# Side-chain changes in a nanobody against a four-helix bundle protein

The starting design is a 117-residue nanobody (VHH) modelled with all three complementarity-determining regions (CDRs) against a four-helix bundle protein from unclassified Elusimicrobiota. All structures and binding outcomes here are computed, and none has been tested by experiment.

Target sequence: METIKELHIFRESENISDSIWKDVLNWDLFCRDTIGKELVNSIDSVNASIAESHSHRSRHGRMHYLYTARGLLFKTLVLVEKASRRELSLVPEVRSAVERLLPHINEYIAQAERAPD

Starting nanobody: QVQLQESGGGLVQPGGSLRLSCAASGSTFTISRMGWYRQAPGKQRELVAAIYNNGRPEYADSVKGRFTISRDNAKNTVYLQMNSLKPEDTAVYYCTAFIASLNERYWGQGTQVTVSS

In silico complex, binder last:
């Protein structure tokens, strides 16, 4: 677990989740209970799935959770776009950070796919 | 029913300043985003500035550094401080308010701003 905190994609997703939390707290109750809840849960699950991948010894286990994290990041991107179209307060830097995390996760996945067991 | 009342428009010389105000009445819901659009004769209505209920502003590139938007949530009132006015800022300025939980946008009747020597 201590080595996971040195992993760039873990720290990136953690920073993004902290920023999204602050944004969502300013939304009215209906928006927080619907799209806000989904957005927070989605980005937190990206962060958690990255951490879970790091705990697995087998390649299959590691890749399963990395693919899960990437899928959840795509969901997060969709929810960020929906928040923008619904004119909810959204820090532009957060959208950019989510978009940058995708190629970083893809690069990490590619490295993990090529690595010897 | 939400009603928006603009004030503060008028005639001013290039380089001058004006302050627009817009008060919203009749809302029991959080107004997620308030702002100003403008429309010059023969042109499309365009965003000038907007501000979310958490105080985060957005500006069109053409007004950055010259205009400042602010908001008083207790009064449901938005303000636009317009400095260093140019003839191309001449337009009817419309106040707008968006209530995300209702997916509803409201418009004021507009106030004329004319920048002329």
């Amino acid at each position: 677990m201590e080595t996971i905190k040195e992993l760039h994609i873990f720290r990136e997703s953690e920073n993004i989740s902290d920023s999204i939390w602050k944004d969502v707290l300013n939304w009215d109750l209906f928006c927080r209970d619907t799209i806000g809840k989904e957005l927070v849960n989605s980005i937190d699950s990206v962060n958690a799935s990255i951490a879970e991948s790091h705990s697995h010894r087998s390649r299959h286990g590691r890749m399963h959770y990395l693919y899960t994290a990437r899928g959840l990041l795509f969901k997060t991107l969709v929810l960020v776009e929906k928040a923008s179209r619904r004119e909810l307060s959204l820090v532009p830097e957060v959208r950019s950070a989510v978009e940058r995390l995708l190629p970083h996760i893809n690069e990490y996945i590619a490295q993990a796919e090529r690595a010897p067991d | 029913q939400v009603q928006l009342q603009e004030s503060g428009g008028g005639l001013v010389q290039p380089g001058g300043s004006l302050r627009l105000s817009c008060a919203a009445s009749g809302s029991t819901f959080t107004i997620s985003r308030m702002g100003w659009y403008r429309q010059a004769p023969g042109k499309q209505r365009e965003l000038v500035a907007a501000i979310y209920n958490n105080g985060r502003p957005e500006y069109a590139d053409s007004v950055k550094g010259r205009f400042t938007i602010s908001r008083d949530n207790a009064k449901n009132t938005v303000y636009l401080q317009m400095n260093s006015l140019k003839p191309e800022d001449t337009a009817v300025y419309y106040c707008t308010a968006f209530i995300a939980s209702l997916n509803e946008r409201y418009w004021g009747q507009g106030t004329q701003v004319t920048v002329s020597s």

Numbering is sequential along each chain and follows no antibody scheme. The binder sits over the target's Arg86, at the end of a helix, and the loop that follows. Its Arg33 and Arg105 form salt bridges with target Glu87, while its Tyr52, Phe98 and Ala100 lie along the stretch from Arg86 to Ser89. Binder Asn53 and Asn54 meet target Asn26, binder Arg56 reaches target Asp23 and Val91, and binder Ser101 contacts target Asp28 and Phe30.

Each mutant carries one change to the binder and is compared with the template, the best design at that point.

## Ser101Ile

Once Ser101Ile is in the sequence, predicted affinity is lower. In the template, this CDR3 serine hydrogen-bonds to target Asp28 and rests against Phe30. Isoleucine removes the hydroxyl and adds branched bulk, either of which may explain why the mutant has no reliable placement.

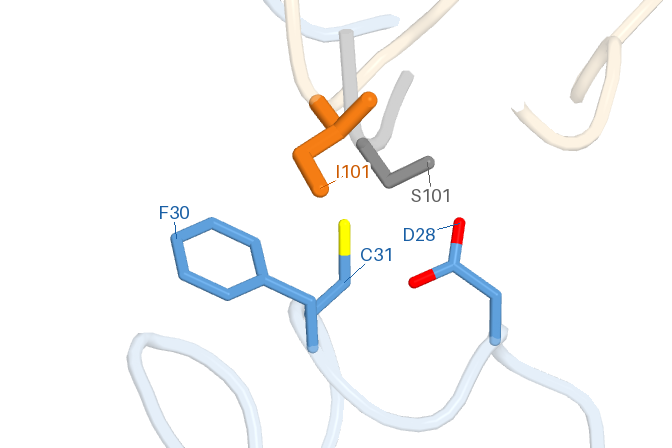
Ser101Ile, with the old side chain in gray, the new one in orange, and target Asp28, Phe30 and Cys31 in blue. Here and below, any dashes link polar atoms that lie close in one sampled model; the text goes by what most predictions agree on, which may be fewer bonds.

## Tyr52His

After Tyr52His, the binder is expected to bind more loosely. The CDR2 tyrosine lies across target Glu87, Leu88 and Ser89. The mutant's position is uncertain, but a smaller, more polar ring plausibly covers this loop less well.

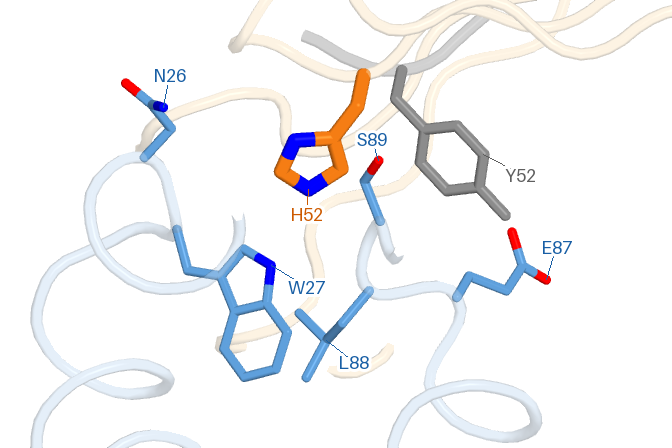
Tyr52His beside target Asn26, Trp27, Glu87, Leu88 and Ser89.

## Tyr52Ile

Checked in silico, Tyr52Ile looks like a downgrade. No dependable complex emerges to show what replaces the tyrosine's contacts with the target loop. Isoleucine is nonpolar but lacks a flat ring, which suggests that hydrophobicity alone is insufficient here.

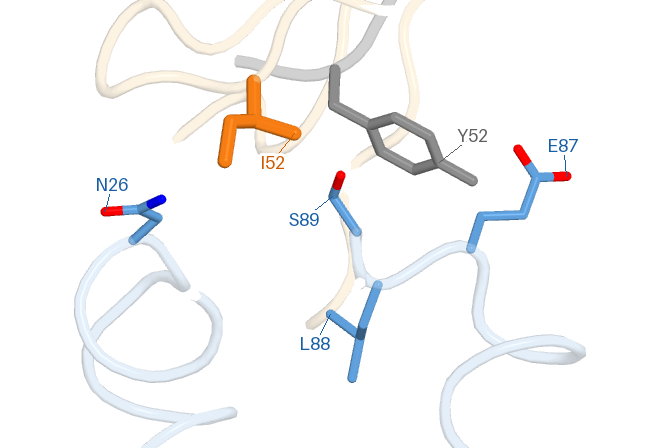
Tyr52Ile beside target Asn26, Glu87, Leu88 and Ser89.

## Asn103Ile

Carrying Asn103Ile, the binder is predicted to bind better than the template. The CDR3 asparagine has no persistent partner, whereas isoleucine lies against target Arg86, which binder Ala100 now also contacts. Arginine has a hydrocarbon stem beneath its charged tip, and this may suit a nonpolar neighbour. The change is carried forward.

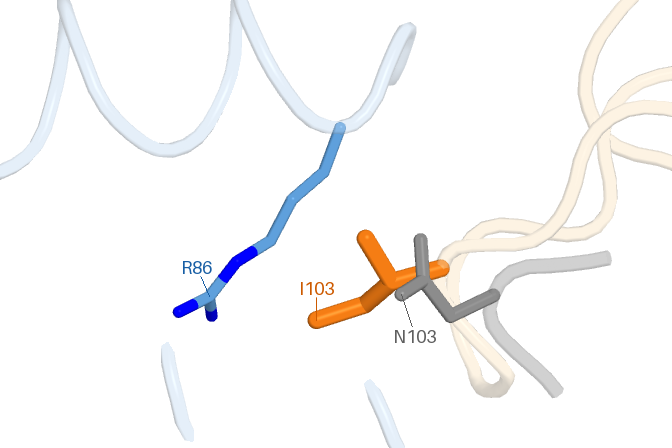
Asn103Ile next to target Arg86.

## Ser32Phe

With Ser32Phe in place, computed affinity is much lower. This CDR1 serine only grazes target Arg86 and Glu87, and the mutant cannot be placed with confidence. A residue that makes little contact may still occupy a space too tight for a phenyl ring.

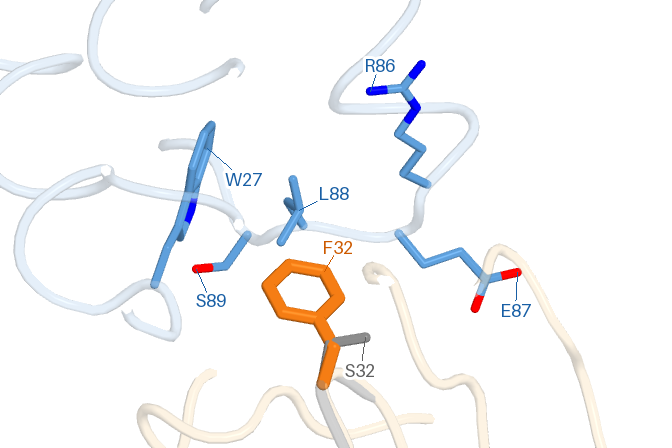
Ser32Phe laid onto the template's pose, near target Trp27 and Arg86 to Ser89.

## Tyr52Ile on the current template

After Tyr52Ile, now alongside Ile103, the binder is expected to bind far more loosely. The ring that covers target Glu87, Leu88 and Ser89 is again removed, and again no clear binding mode results. The added CDR3 contact evidently does not compensate.

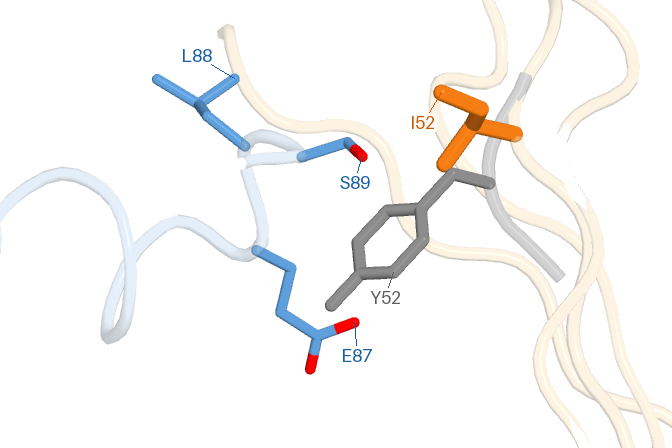
Tyr52Ile with target Glu87, Leu88 and Ser89.

## Arg105Val

In the calculation, Arg105Val looks like a large downgrade. This CDR3 arginine forms a salt bridge with target Glu87, which a short, neutral valine cannot do. The mutant has no trustworthy pose, plausibly because that charge pair is lost.

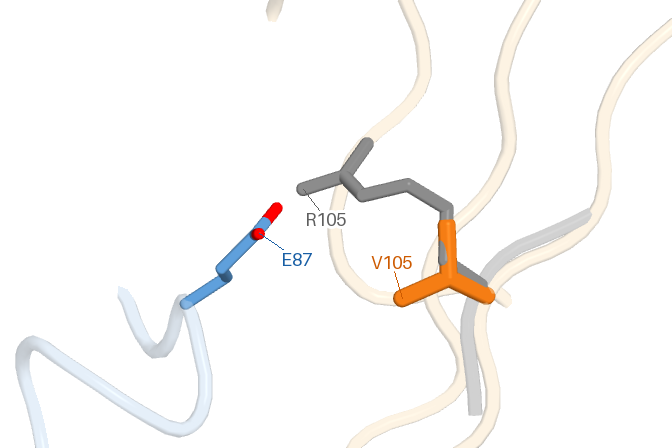
Arg105Val superposed on the template's pose, with target Glu87.

## Ala100Ser

Carrying Ala100Ser, the modelled binder binds better than the template. Serine keeps the CDR3 alanine's contacts with target Arg86 and Leu88 and adds a hydrogen bond to the Arg86 backbone. The gain probably comes from satisfying a main-chain polar group with very little extra bulk. Ser100 joins Ile103 in the template.

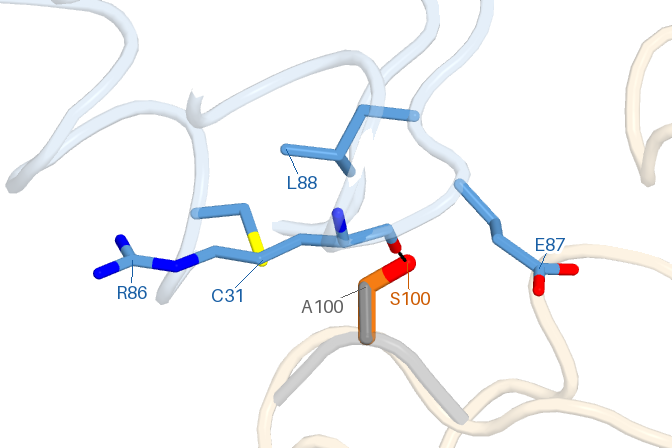
Ala100Ser among target Cys31, Arg86, Glu87 and Leu88.

## Tyr52Phe

Once Tyr52Phe is in the sequence, predicted affinity is essentially unchanged. In this template the tyrosine rests on target Leu88 and Ser89, and phenylalanine does the same. Taken with the histidine and isoleucine mutants, this suggests that the six-membered aromatic ring matters and its hydroxyl is dispensable. The template keeps tyrosine.

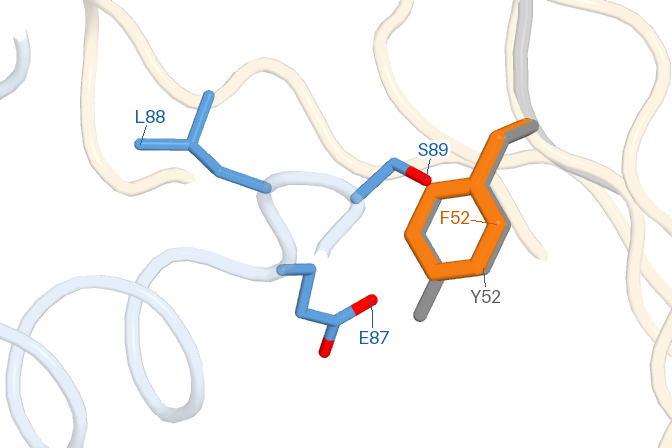
Tyr52Phe beside target Glu87, Leu88 and Ser89.

## Arg56Val

After Arg56Val, binding is predicted to be looser. In the current template, this CDR2 arginine hydrogen-bonds to target Ser89 and the backbone of Leu90, different partners from those it has in the starting design. Valine makes no lasting contact, presumably because it lacks both the reach and the donor groups.

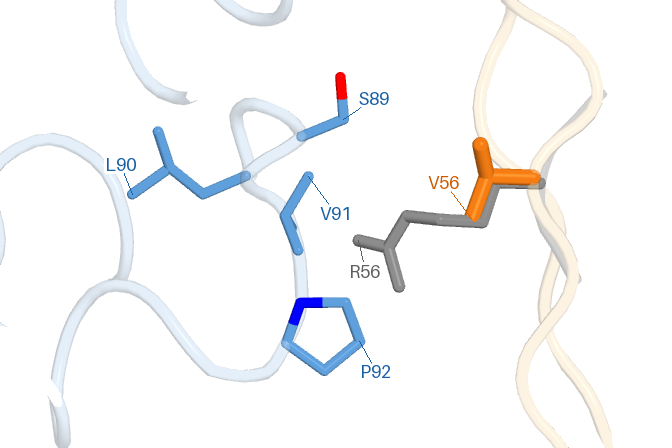
Arg56Val near target Ser89, Leu90, Val91 and Pro92.

## Ser101Gly

Assessed computationally, Ser101Gly looks like a major downgrade. The serine's steady contact is by now with target Phe30 alone, and glycine merely brushes Phe30 and Cys31. Removing the side chain sacrifices that packing and may also make CDR3 more flexible.

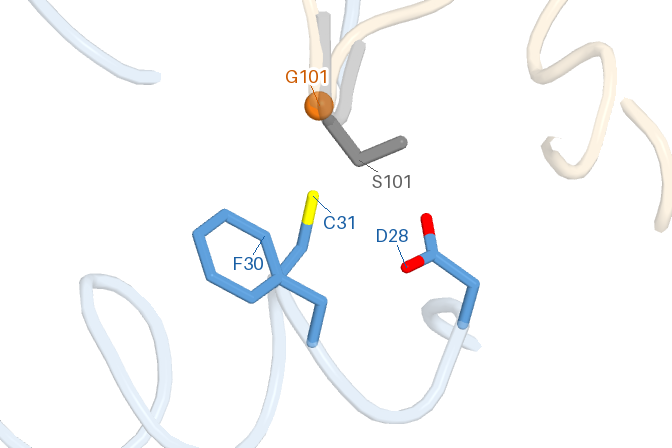
Ser101Gly with target Asp28, Phe30 and Cys31.

## Arg105Tyr

Carrying Arg105Tyr, the binder is predicted to bind far worse than the template. Tyrosine is large and can donate a hydrogen bond, but it cannot replace the salt bridge to target Glu87, and the complex is poorly defined. Since valine also fares badly, positive charge seems more important here than size.

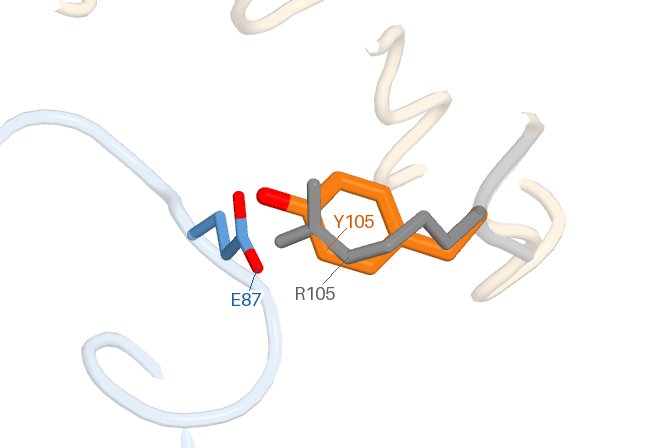
Arg105Tyr laid onto the template's pose, beside target Glu87.

## Arg56Phe

With Arg56Phe in the sequence, modelled affinity is lower. The hydrogen bonds to target Ser89 and Leu90 give way to a glancing contact with Pro92, and binder Asn54 also loses its bond to target Ser89. As with valine, a nonpolar group appears to be a poor substitute in this polar network.

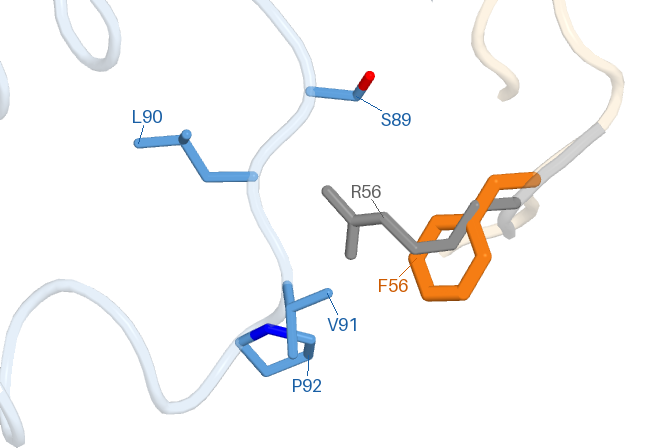
Arg56Phe near target Ser89, Leu90, Val91 and Pro92.

## Ser100Gly

After Ser100Gly, the binder is expected to bind much more loosely. Glycine has no side chain to bond to the target's Arg86 backbone or to fit against Arg86 and Leu88, and no convincing pose is found. Lost contacts and a more mobile loop could both contribute.

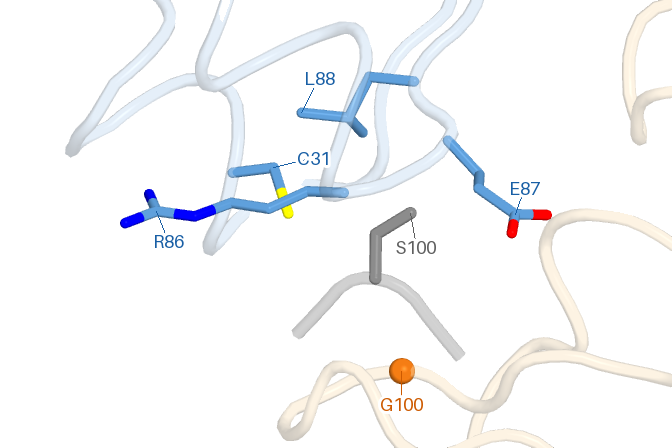
Ser100Gly superposed on the template's pose, with target Cys31, Arg86, Glu87 and Leu88.

## Arg33Gly

Checked in silico, Arg33Gly looks like a severe downgrade. This CDR1 arginine both lies against target Glu87 and pairs with its charge. Without it the binder's placement is unresolved, which suggests that the binder's Arg105 cannot hold the glutamate adequately alone.

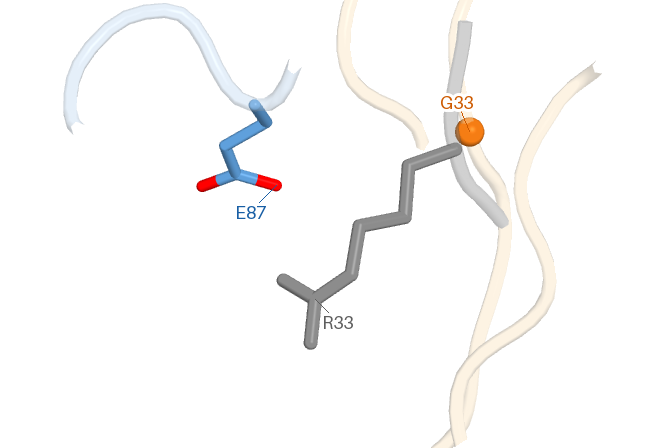
Arg33Gly laid onto the template's pose, with target Glu87.

## Asn53Leu

Carrying Asn53Leu, the binder is computed to bind much like the template. This CDR2 asparagine now only skims target Asn26, and leucine is similarly marginal against Asn26 and Asp28. Binder Arg56 gains contact with target Val91 while binder Asn54 loses its hydrogen bond to target Ser89, effects that may cancel. The change is not kept.

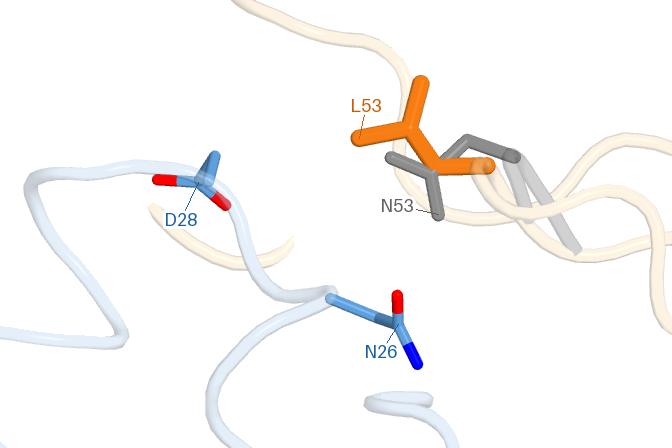
Asn53Leu beside target Asn26 and Asp28.

## Arg33Glu

Once Arg33Glu is in the sequence, predicted affinity is far lower. The change puts a negative charge where arginine pairs with target Glu87, and no reliable complex results. Repulsion is plausible, although the glycine mutant suggests that losing the arginine is damaging enough.

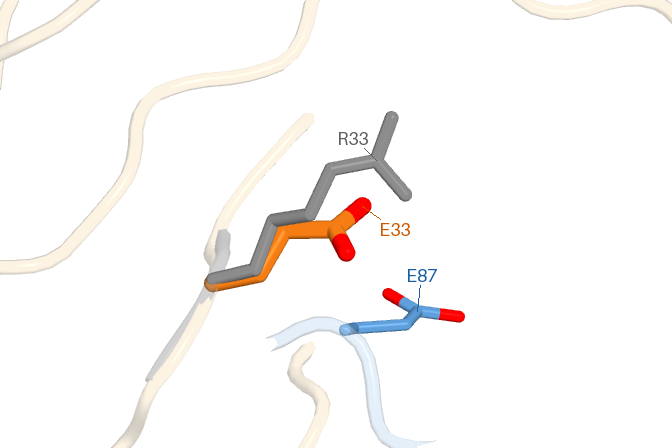
Arg33Glu superposed on the template's pose, next to target Glu87.

## Asn54Glu

After Asn54Glu, the binder is expected to bind more tightly. At this CDR2 position, both residues rest against target Asn26 and hydrogen-bond to Ser89, so the contacts do not explain the gain. A carboxylate may be the better hydrogen-bond acceptor, but that is conjecture. Glu54 enters the template.

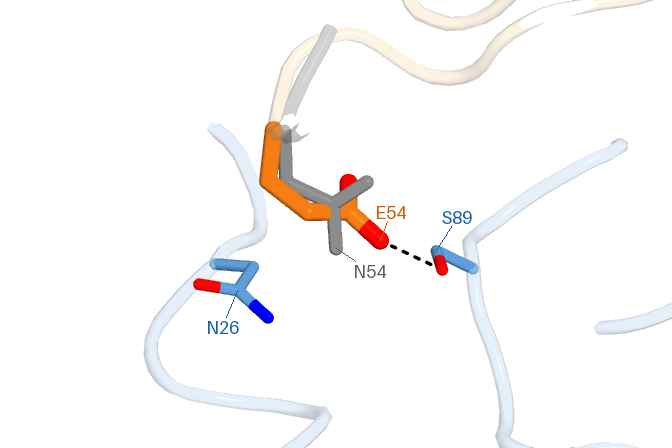
Asn54Glu with target Asn26 and Ser89.

## Ser101Gly on the current template

Recomputed alongside Glu54, Ser101Gly again looks like a large downgrade. The template's serine still lies against target Phe30, and this time the mutant has no well-defined pose. Together with the isoleucine result, this points to a position that needs a side chain, probably a small or polar one.

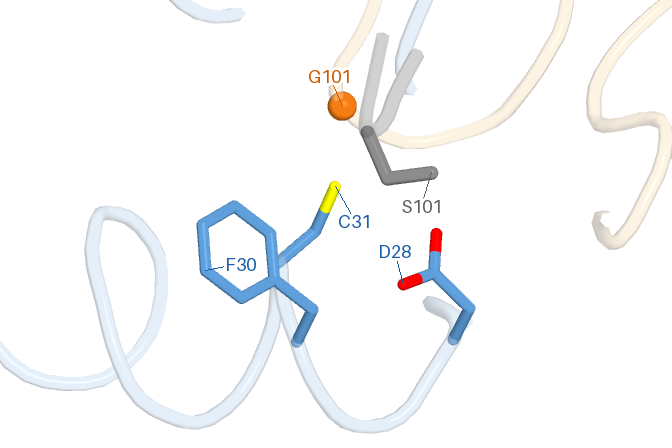
Ser101Gly laid onto the template's pose, near target Asp28, Phe30 and Cys31.

## Asn54Glu/Ala100Ser/Asn103Ile

The best design overall combines Asn54Glu/Ala100Ser/Asn103Ile. It is predicted to bind far better than the starting nanobody, and its interface is modelled with confidence.

Final nanobody: QVQLQESGGGLVQPGGSLRLSCAASGSTFTISRMGWYRQAPGKQRELVAAIYNEGRPEYADSVKGRFTISRDNAKNTVYLQMNSLKPEDTAVYYCTAFISSLIERYWGQGTQVTVSS

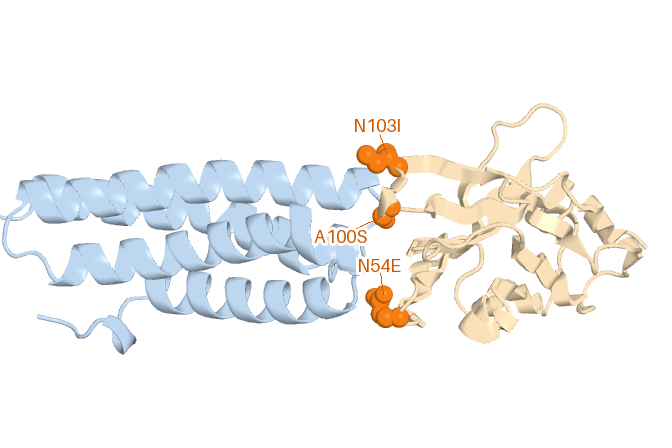
The whole final complex, with the target in pale blue, the binder in pale orange, and the Asn54Glu/Ala100Ser/Asn103Ile side chains as orange spheres.

## What the target wants from a binder

The predictions favor a binder built around target Arg86 to Leu90. Target Glu87 calls for arginines at binder positions 33 and 105, and every replacement tried at either carries a large predicted cost. Target Leu88 and Ser89 suit tyrosine or phenylalanine at binder position 52. Target Arg86 offers both packing surface, used by the binder's Ile103, and a backbone hydrogen bond, used by its Ser100.

Around this core, the predictions favor glutamate at binder position 54 and arginine at 56, both bonded to target Ser89, and serine at 101 against target Phe30. Binder Thr30 and Phe98 also make contact but remain untested, while position 53 tolerates leucine.

The changes to avoid in the binder are loss of positive charge at 33 or 105, glycine at 100 or 101, histidine or isoleucine at 52, nonpolar residues at 56, and hydrophobic bulk at 32 or 101.